Scientist: The target is a YozE SAM-like domain-containing protein from Roseococcus, possibly just one domain of it, and the binder is an antibody Fv.

Target sequence: MLSFQEYVETCRFEDSPEADFVQRAQADGRVAGASSWEELREYLEGELNADAEEMEAAKSVWQAFEQAQVR

Starting design: VH: EVQLVESGGGLVQPGGSLRLSCAASGFTFSSSAMHWVRQAPGKGLEWVAYIFIRNGNTYYADSVKGRFTISADTSKNTAYLQMNSLRAEDTAVYYCARKGTDEDSSLNTIDYWGQGTLVTVSS VL: DIQMTQSPSSLSASVGDRVTITCRASQSIKNYLAWYQQKPGKAPKLLIYSASSLQSGVPSRFSGSRSGTDFTLTISSLQPEDFATYYCQQNYGPIVTFGQGTKVEIK

Predicted complex (target, then binder):
Amino acid sequence: MLSFQEYVETCRFEDSPEADFVQRAQADGRVAGASSWEELREYLEGELNADAEEMEAAKSVWQAFEQAQVR
Amino acid sequence: EVQLVESGGGLVQPGGSLRLSCAASGFTFSSSAMHWVRQAPGKGLEWVAYIFIRNGNTYYADSVKGRFTISADTSKNTAYLQMNSLRAEDTAVYYCARKGTDEDSSLNTIDYWGQGTLVTVSS
Amino acid sequence: DIQMTQSPSSLSASVGDRVTITCRASQSIKNYLAWYQQKPGKAPKLLIYSASSLQSGVPSRFSGSRSGTDFTLTISSLQPEDFATYYCQQNYGPIVTFGQGTKVEIK
């Protein structure tokens, strides 16, 4: 079973808001350790003060993670 | 209109305790986040503590960890700073401040500050 | 912690001068940077958020910019009411840090 933490360690995004978000996720175990989108959103938006651009990037990365589970 | 009113400052001896209050109005307190920021006489601004009120998560500057506790009471629309084991270097004006809301002007910043309350720690 | 190195610590300027104040972050903070103005005996006032966005009610002579981890507050034509102390502040995470402040004094 692929965790979000495992996904962000191996995914590739180039020079984009998604790449910036992956860097935050790699540096912050609470970001990478989220078990649901709602948990991630609450932490990013509420506690980390993530702006709209980063929230969209996070949602995009999370959706890519979900698609990787399906293949 | 957003208002933040601090109270509870005063003179206290080293090692003593004091509790500051920040009465909030004009916004939805329970879904908000609050900061305490202090300024020693003639010095710059120093962030002290943060609370995300919805889940109660708190964060502290290293200089106050273990001595200060930030809290909130949503039934009173009030944030608190409990200060224990006070030292002379804690002497400052203490501001409460609001994290910006999801508007086009101030998201993710401190957009409103109280007037400040003076804490003096002296023998 | 993310350190914010603000410069200069003070400057003297005349009304009408162009004034530039800088902050450098110790790591990338994207655009999570705000600028505040503080006059003696008063609480700080938000000027710029998100590095370059002007807060409502703030005169257009104030502007902010970012180049990597370097941030600049510019006052294009200094006015008498602009003599104050200015602070940058990062809000990249729940732990917040301020720059040391820049006092703008009349020459």

Where does it sit?

Colleague: On a largely acidic stretch of helix and loop from Glu42 to Glu54, and beside Arg24 in another helix. Numbering is sequential along each chain, including VH and VL. All structures and outcomes here are a model's predictions, plausible but untested.

Scientist: The first step puts lysine in place of VH Arg54 and tyrosine in place of VL Lys30. Gain, loss or no change?

Colleague: A predicted gain. Lys54 keeps the salt bridge to target Glu42 and also packs against it. Tyr30 trades a salt bridge with target Glu53 for packing on Asp20 and a hydrogen bond to Gln23. VH Lys99 and the VL Asn91 backbone gain hydrogen bonds to target Asn49. Neither replacement can take sole credit, and both enter the working design.

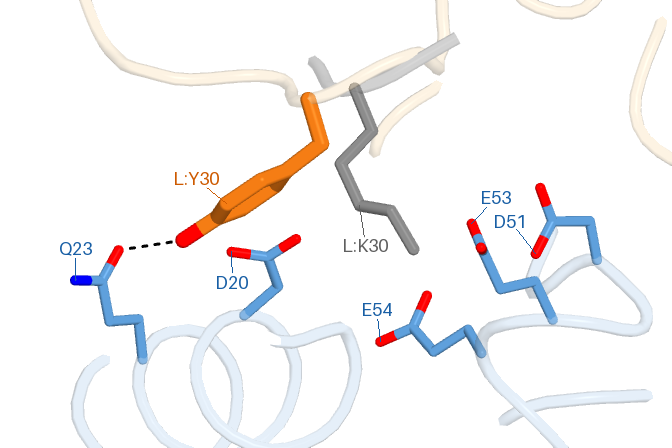
Tyrosine in place of VL Lys30 near target Asp20, Gln23 and Glu53, with the old side chain gray, the new orange and target residues blue. Each close-up shows one of several predicted models, with close polar atoms joined by dashes; a bond that most other predictions lack is treated as absent in the text.

Scientist: Would it bind better or worse with arginine in place of VH Tyr50, alanine in place of VH Asn57 and tryptophan in place of VL Asn91?

Colleague: Far worse, the model predicts, with no reliable pose. Tyr50 and Asn57 hydrogen-bond to target Glu47, through its backbone in Tyr50's case, while Asn91 touches target Asn49. Alanine cannot replace Asn57's bond, though any of the three could be responsible.

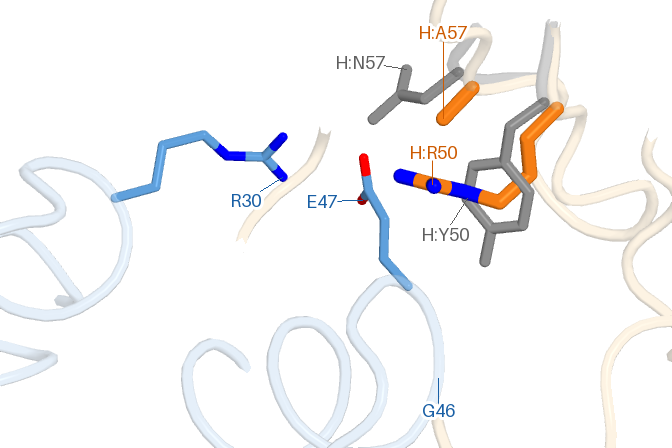
Arginine in place of VH Tyr50 and alanine in place of VH Asn57, overlaid on the earlier pose near target Gly46 and Glu47.

Scientist: Briefly, what is the expected effect of lysine in place of VH Asn57 and threonine in place of VL Tyr92?

Colleague: Binding is expected to diminish greatly, and the placement becomes uncertain. Lysine might seem suited to target Glu47, but it is longer than the asparagine that fits there. Threonine lacks the ring that lies against target Arg24.

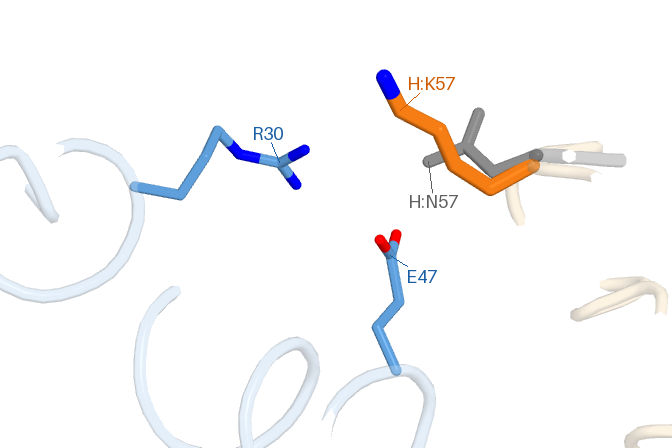
Lysine in place of VH Asn57, with target Arg30 and Glu47.

Scientist: Does methionine in place of VL Tyr32 sacrifice binding strength?

Colleague: Yes, a great deal of predicted strength, and no dependable pose remains. In CDR-L1, Tyr32 packs against target Asn49, Ala50, Asp51 and Glu54, and hydrogen-bonds to Glu54 and the Asp51 backbone. Methionine probably cannot do both jobs without a ring or hydroxyl.

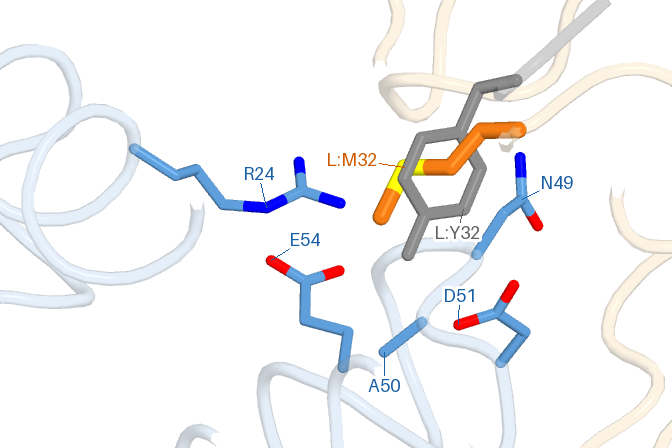
Methionine in place of VL Tyr32, with target Asn49, Ala50, Asp51 and Glu54.

Scientist: Gain or loss from aspartate in place of VH Leu107, tryptophan in place of VL Tyr92 and lysine in place of VL Gly93?

Colleague: A large predicted loss, without a settled pose. Leu107 has no consistent target contact, and Gly93 only grazes target Leu48 and Asn49. The larger residues may crowd CDR-L3, or aspartate may repel this acidic surface.

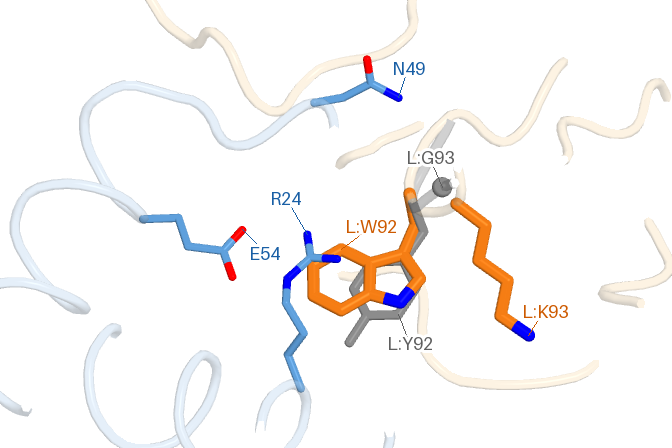
Tryptophan in place of VL Tyr92 and lysine in place of VL Gly93, overlaid on the earlier pose near target Arg24 and Asn49.

Scientist: Better or worse with serine in place of VH Phe52?

Colleague: Much worse, by prediction. This CDR-H2 ring covers target Glu42, Gly46 and Glu47. Glycine's lack of a side chain lets a flat ring approach closely. Serine is probably too small to fill that space, and the model finds no convincing pose.

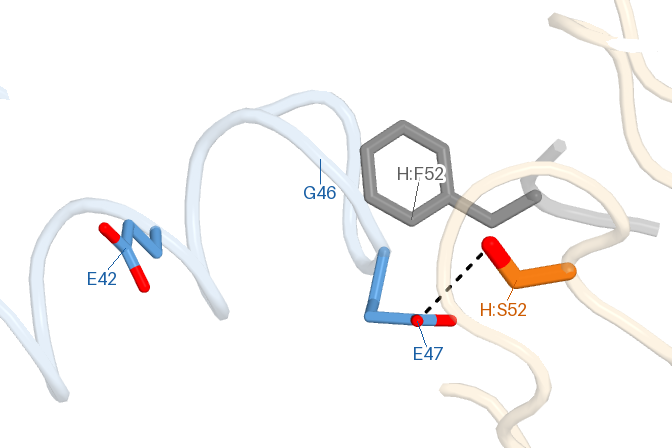
Serine in place of VH Phe52, with target Glu42, Gly46 and Glu47.

Scientist: What should I expect from lysine in place of VL Tyr92?

Colleague: Sharply diminished binding is expected, with the pose in doubt. Tyr92 packs against target Arg24 and hydrogen-bonds to it through its own backbone. Lysine keeps that backbone, so the likely trouble is losing the ring and bringing positive charges together.

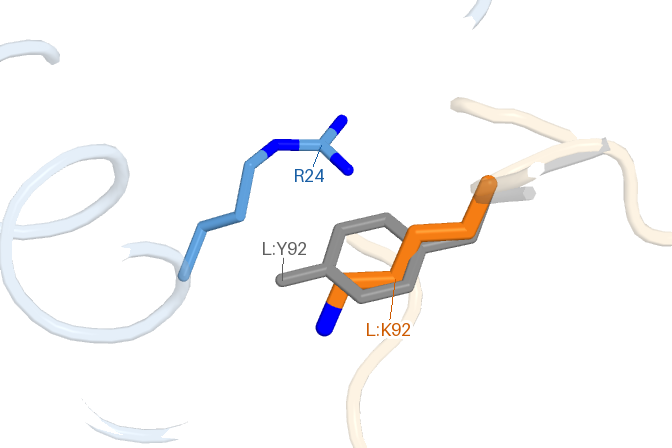
Lysine in place of VL Tyr92, overlaid on the earlier pose near target Arg24.

Scientist: Is strength sacrificed with lysine in place of VL Tyr30 and phenylalanine in place of VL Tyr32?

Colleague: Yes, heavily in the prediction, which yields no trustworthy pose. Phenylalanine keeps the ring but lacks the hydroxyl for hydrogen bonding near target Asp51 and Glu54. Tyr30's contacts with target Asp20 and Gln23 are also at stake, so the hydroxyl's role is not isolated.

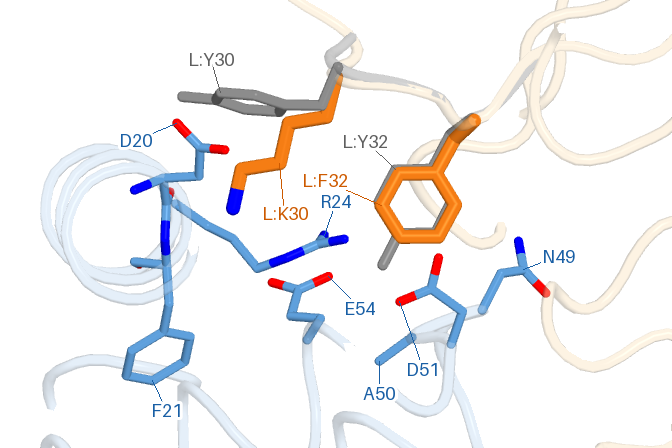
Lysine in place of VL Tyr30 and phenylalanine in place of VL Tyr32, overlaid on the earlier pose near target Asp20, Asp51 and Glu54.

Scientist: Gain or loss from isoleucine in place of VH Asn57, glycine in place of VH Lys99 and lysine in place of VL Tyr30?

Colleague: A steep predicted loss, with no clear placement. From CDR-H3, Lys99 hydrogen-bonds to target Asn49 and the backbone of Gly46 and Leu48. Glycine cannot reach them, isoleucine has no polar group for target Glu47, and Tyr30's ring goes too. All three may contribute.

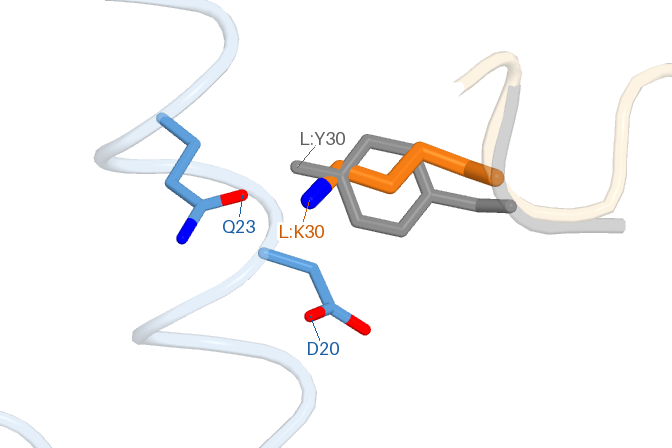
Lysine in place of VL Tyr30, overlaid on the earlier pose near target Asp20 and Gln23.

Scientist: Better or worse with arginine in place of VH Asn108, valine in place of VL Tyr92 and lysine in place of VL Pro94?

Colleague: Far worse, the model suggests, and it cannot settle on a pose. Asn108 hydrogen-bonds to the target Asn49 backbone, Tyr92 lies against Arg24, and Pro94 against Leu48. Long, charged side chains may fit poorly in these close contacts, and valine again removes the ring.

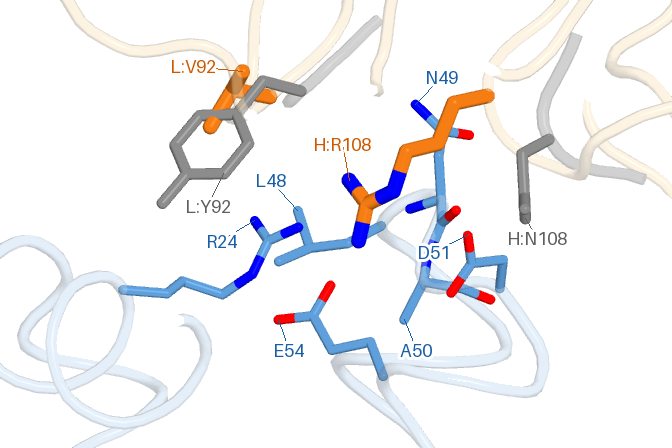
Arginine in place of VH Asn108 and valine in place of VL Tyr92, overlaid on the earlier pose near target Arg24 and Asn49.

Scientist: What is the expected effect of asparagine in place of VL Tyr32?

Colleague: Binding is expected to fall substantially. Of tyrosine's contacts, only packing on target Asp51 remains. VL Tyr30 also loses its bond to target Gln23, and new contacts between VL Ser28 and target Asp20 evidently do not compensate. Polarity without the ring's reach seems insufficient.

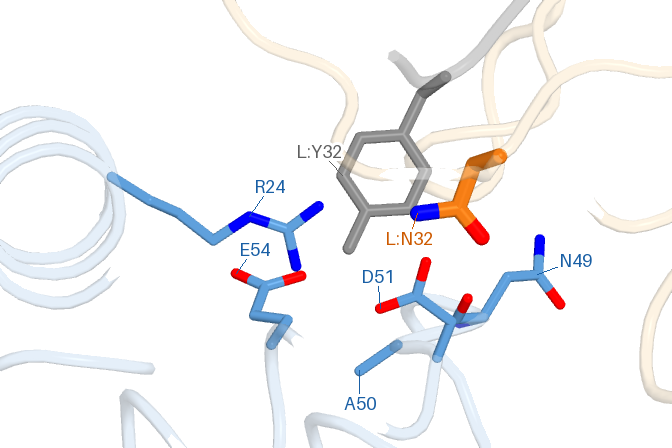
Asparagine in place of VL Tyr32, with target Asn49, Ala50, Asp51 and Glu54.

Scientist: Does isoleucine in place of VL Pro94 sacrifice strength?

Colleague: No, predicted strength improves. Isoleucine keeps the packing on target Leu48 and also reaches Glu47, while VL Tyr32 gains a hydrogen bond to target Asp51. The branched, nonpolar side chain probably fills this spot more fully. It joins the working design.

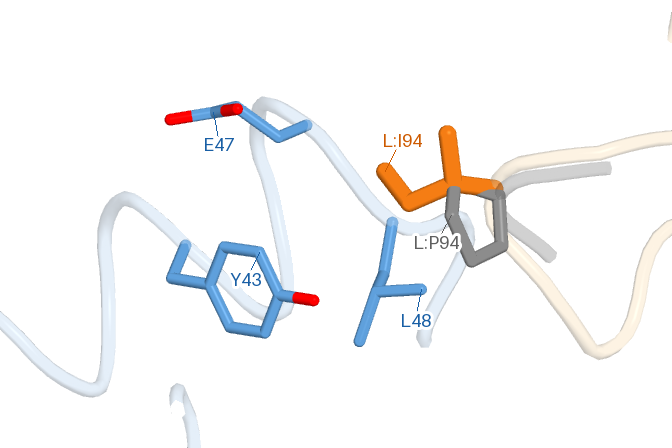
Isoleucine in place of VL Pro94, with target Tyr43, Glu47 and Leu48.

Scientist: Gain or loss from glutamine in place of VH Asn57?

Colleague: A large loss is predicted. Glutamine still touches target Glu47 but loses the hydrogen bond. VH Tyr50 and VL Ile94 also lose their Glu47 contacts, and new bonds elsewhere do not make up for it. One extra methylene apparently misplaces the amide.

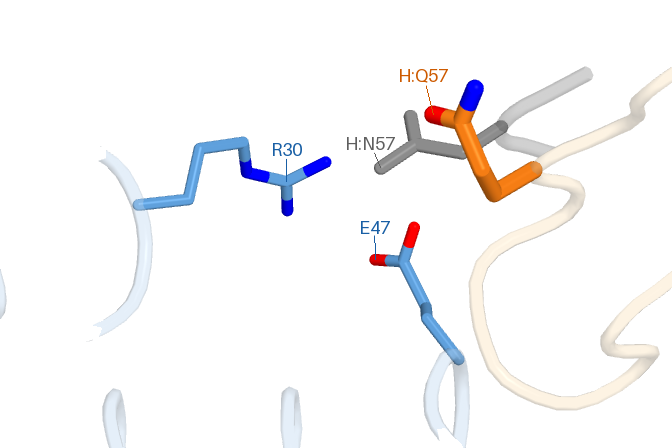
Glutamine in place of VH Asn57, with target Arg30 and Glu47.

Scientist: Better or worse with arginine in place of VH Lys54 and lysine in place of VH Asn55?

Colleague: Much worse in the model, with no secure pose. Arg54 pairs with target Glu42 in the starting design, so suspicion falls more on losing Asn55's hydrogen bond to target Glu47, though this step does not separate them.

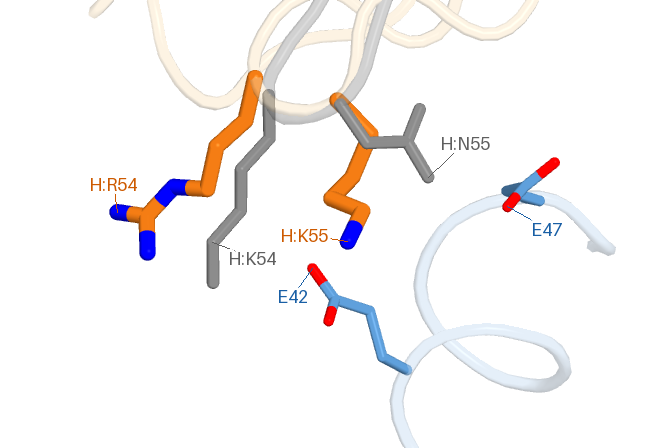
Arginine in place of VH Lys54 and lysine in place of VH Asn55, overlaid on the earlier pose near target Glu42 and Glu47.

Scientist: What do you expect from asparagine in place of VH Phe52, tyrosine in place of VH Lys54 and lysine in place of VH Asn55?

Colleague: Greatly diminished binding is predicted, and the pose is unresolved. CDR-H2 gives up the ring over target Gly46, the charge facing Glu42 and an amide bonded to Glu47. Any of these could matter.

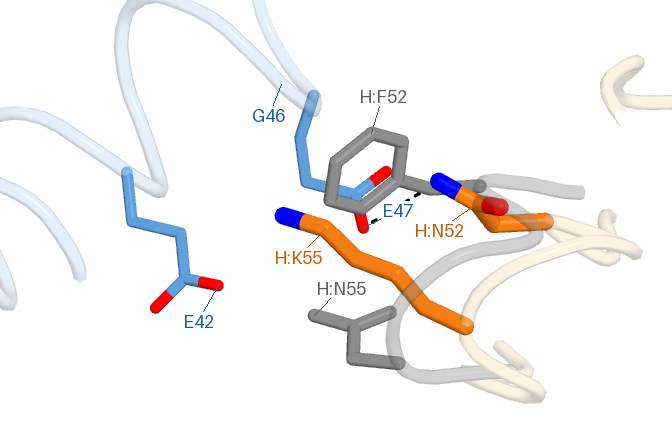
Asparagine in place of VH Phe52 and lysine in place of VH Asn55, with target Glu42, Gly46 and Glu47.

Scientist: Is strength sacrificed with valine in place of VL Ile29, tyrosine in place of VL Asn91 and valine in place of VL Gly93?

Colleague: No, it is predicted to improve, and all three enter the working design. Tyr91 keeps the packing and backbone hydrogen bond with target Asn49. Position 93 still only brushes target Leu48 and Asn49, and position 29 has no stable target contact. The contacts do not explain this gain.

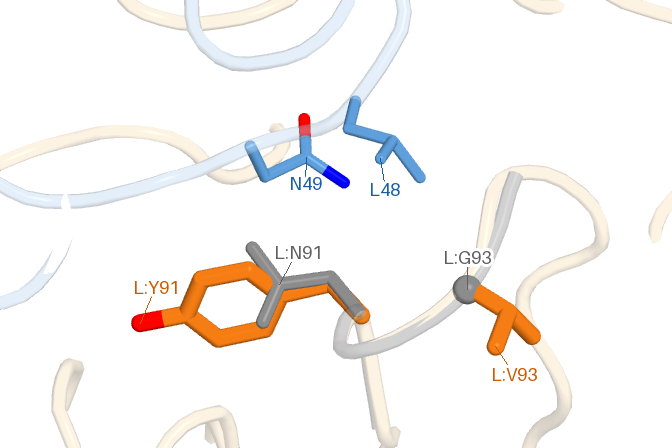
Tyrosine in place of VL Asn91 and valine in place of VL Gly93, with target Leu48 and Asn49.

Scientist: Which design is best overall?

Colleague: That one, with VH Lys54 and VL Val29, Tyr30, Tyr91, Val93 and Ile94. It is predicted to be far better than the start, with a confidently modelled interface.

Final design: VH: EVQLVESGGGLVQPGGSLRLSCAASGFTFSSSAMHWVRQAPGKGLEWVAYIFIKNGNTYYADSVKGRFTISADTSKNTAYLQMNSLRAEDTAVYYCARKGTDEDSSLNTIDYWGQGTLVTVSS VL: DIQMTQSPSSLSASVGDRVTITCRASQSVYNYLAWYQQKPGKAPKLLIYSASSLQSGVPSRFSGSRSGTDFTLTISSLQPEDFATYYCQQYYVIIVTFGQGTKVEIK

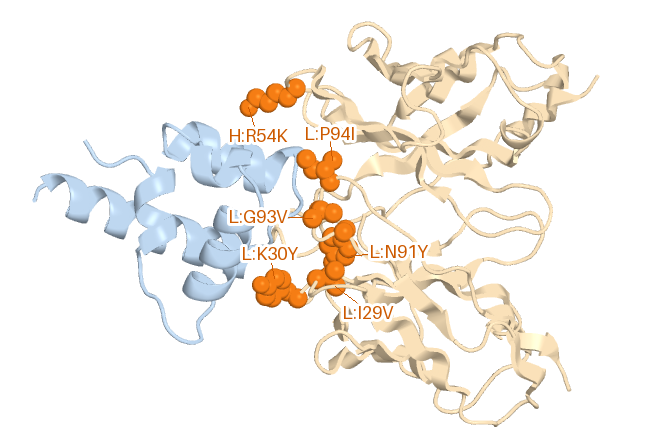
The final complex, with the target pale blue, the binder pale orange and side chains that differ from the start as orange spheres.

Scientist: So what does this target want from a binder?

Colleague: The predictions favor precise hydrogen bonding around target Glu47, from VH Tyr50, Tyr59 and the short amides of Asn55 and Asn57. They favor VH Phe52 over Gly46 and a positive charge at VH position 54 facing Glu42. VH Lys99 and Asn108 hold the loop around target Asn49, helped by the VL Tyr91 backbone.

On VL, they favor tyrosines at 30, 32 and 92, facing target Asp20, Asp51 and Arg24 respectively, and nonpolar Ile94 against target Tyr43, Glu47 and Leu48. They argue against removing the rings at VH 52, VL 32 or VL 92, lengthening VH Asn57, or adding positive charge simply because the site is acidic.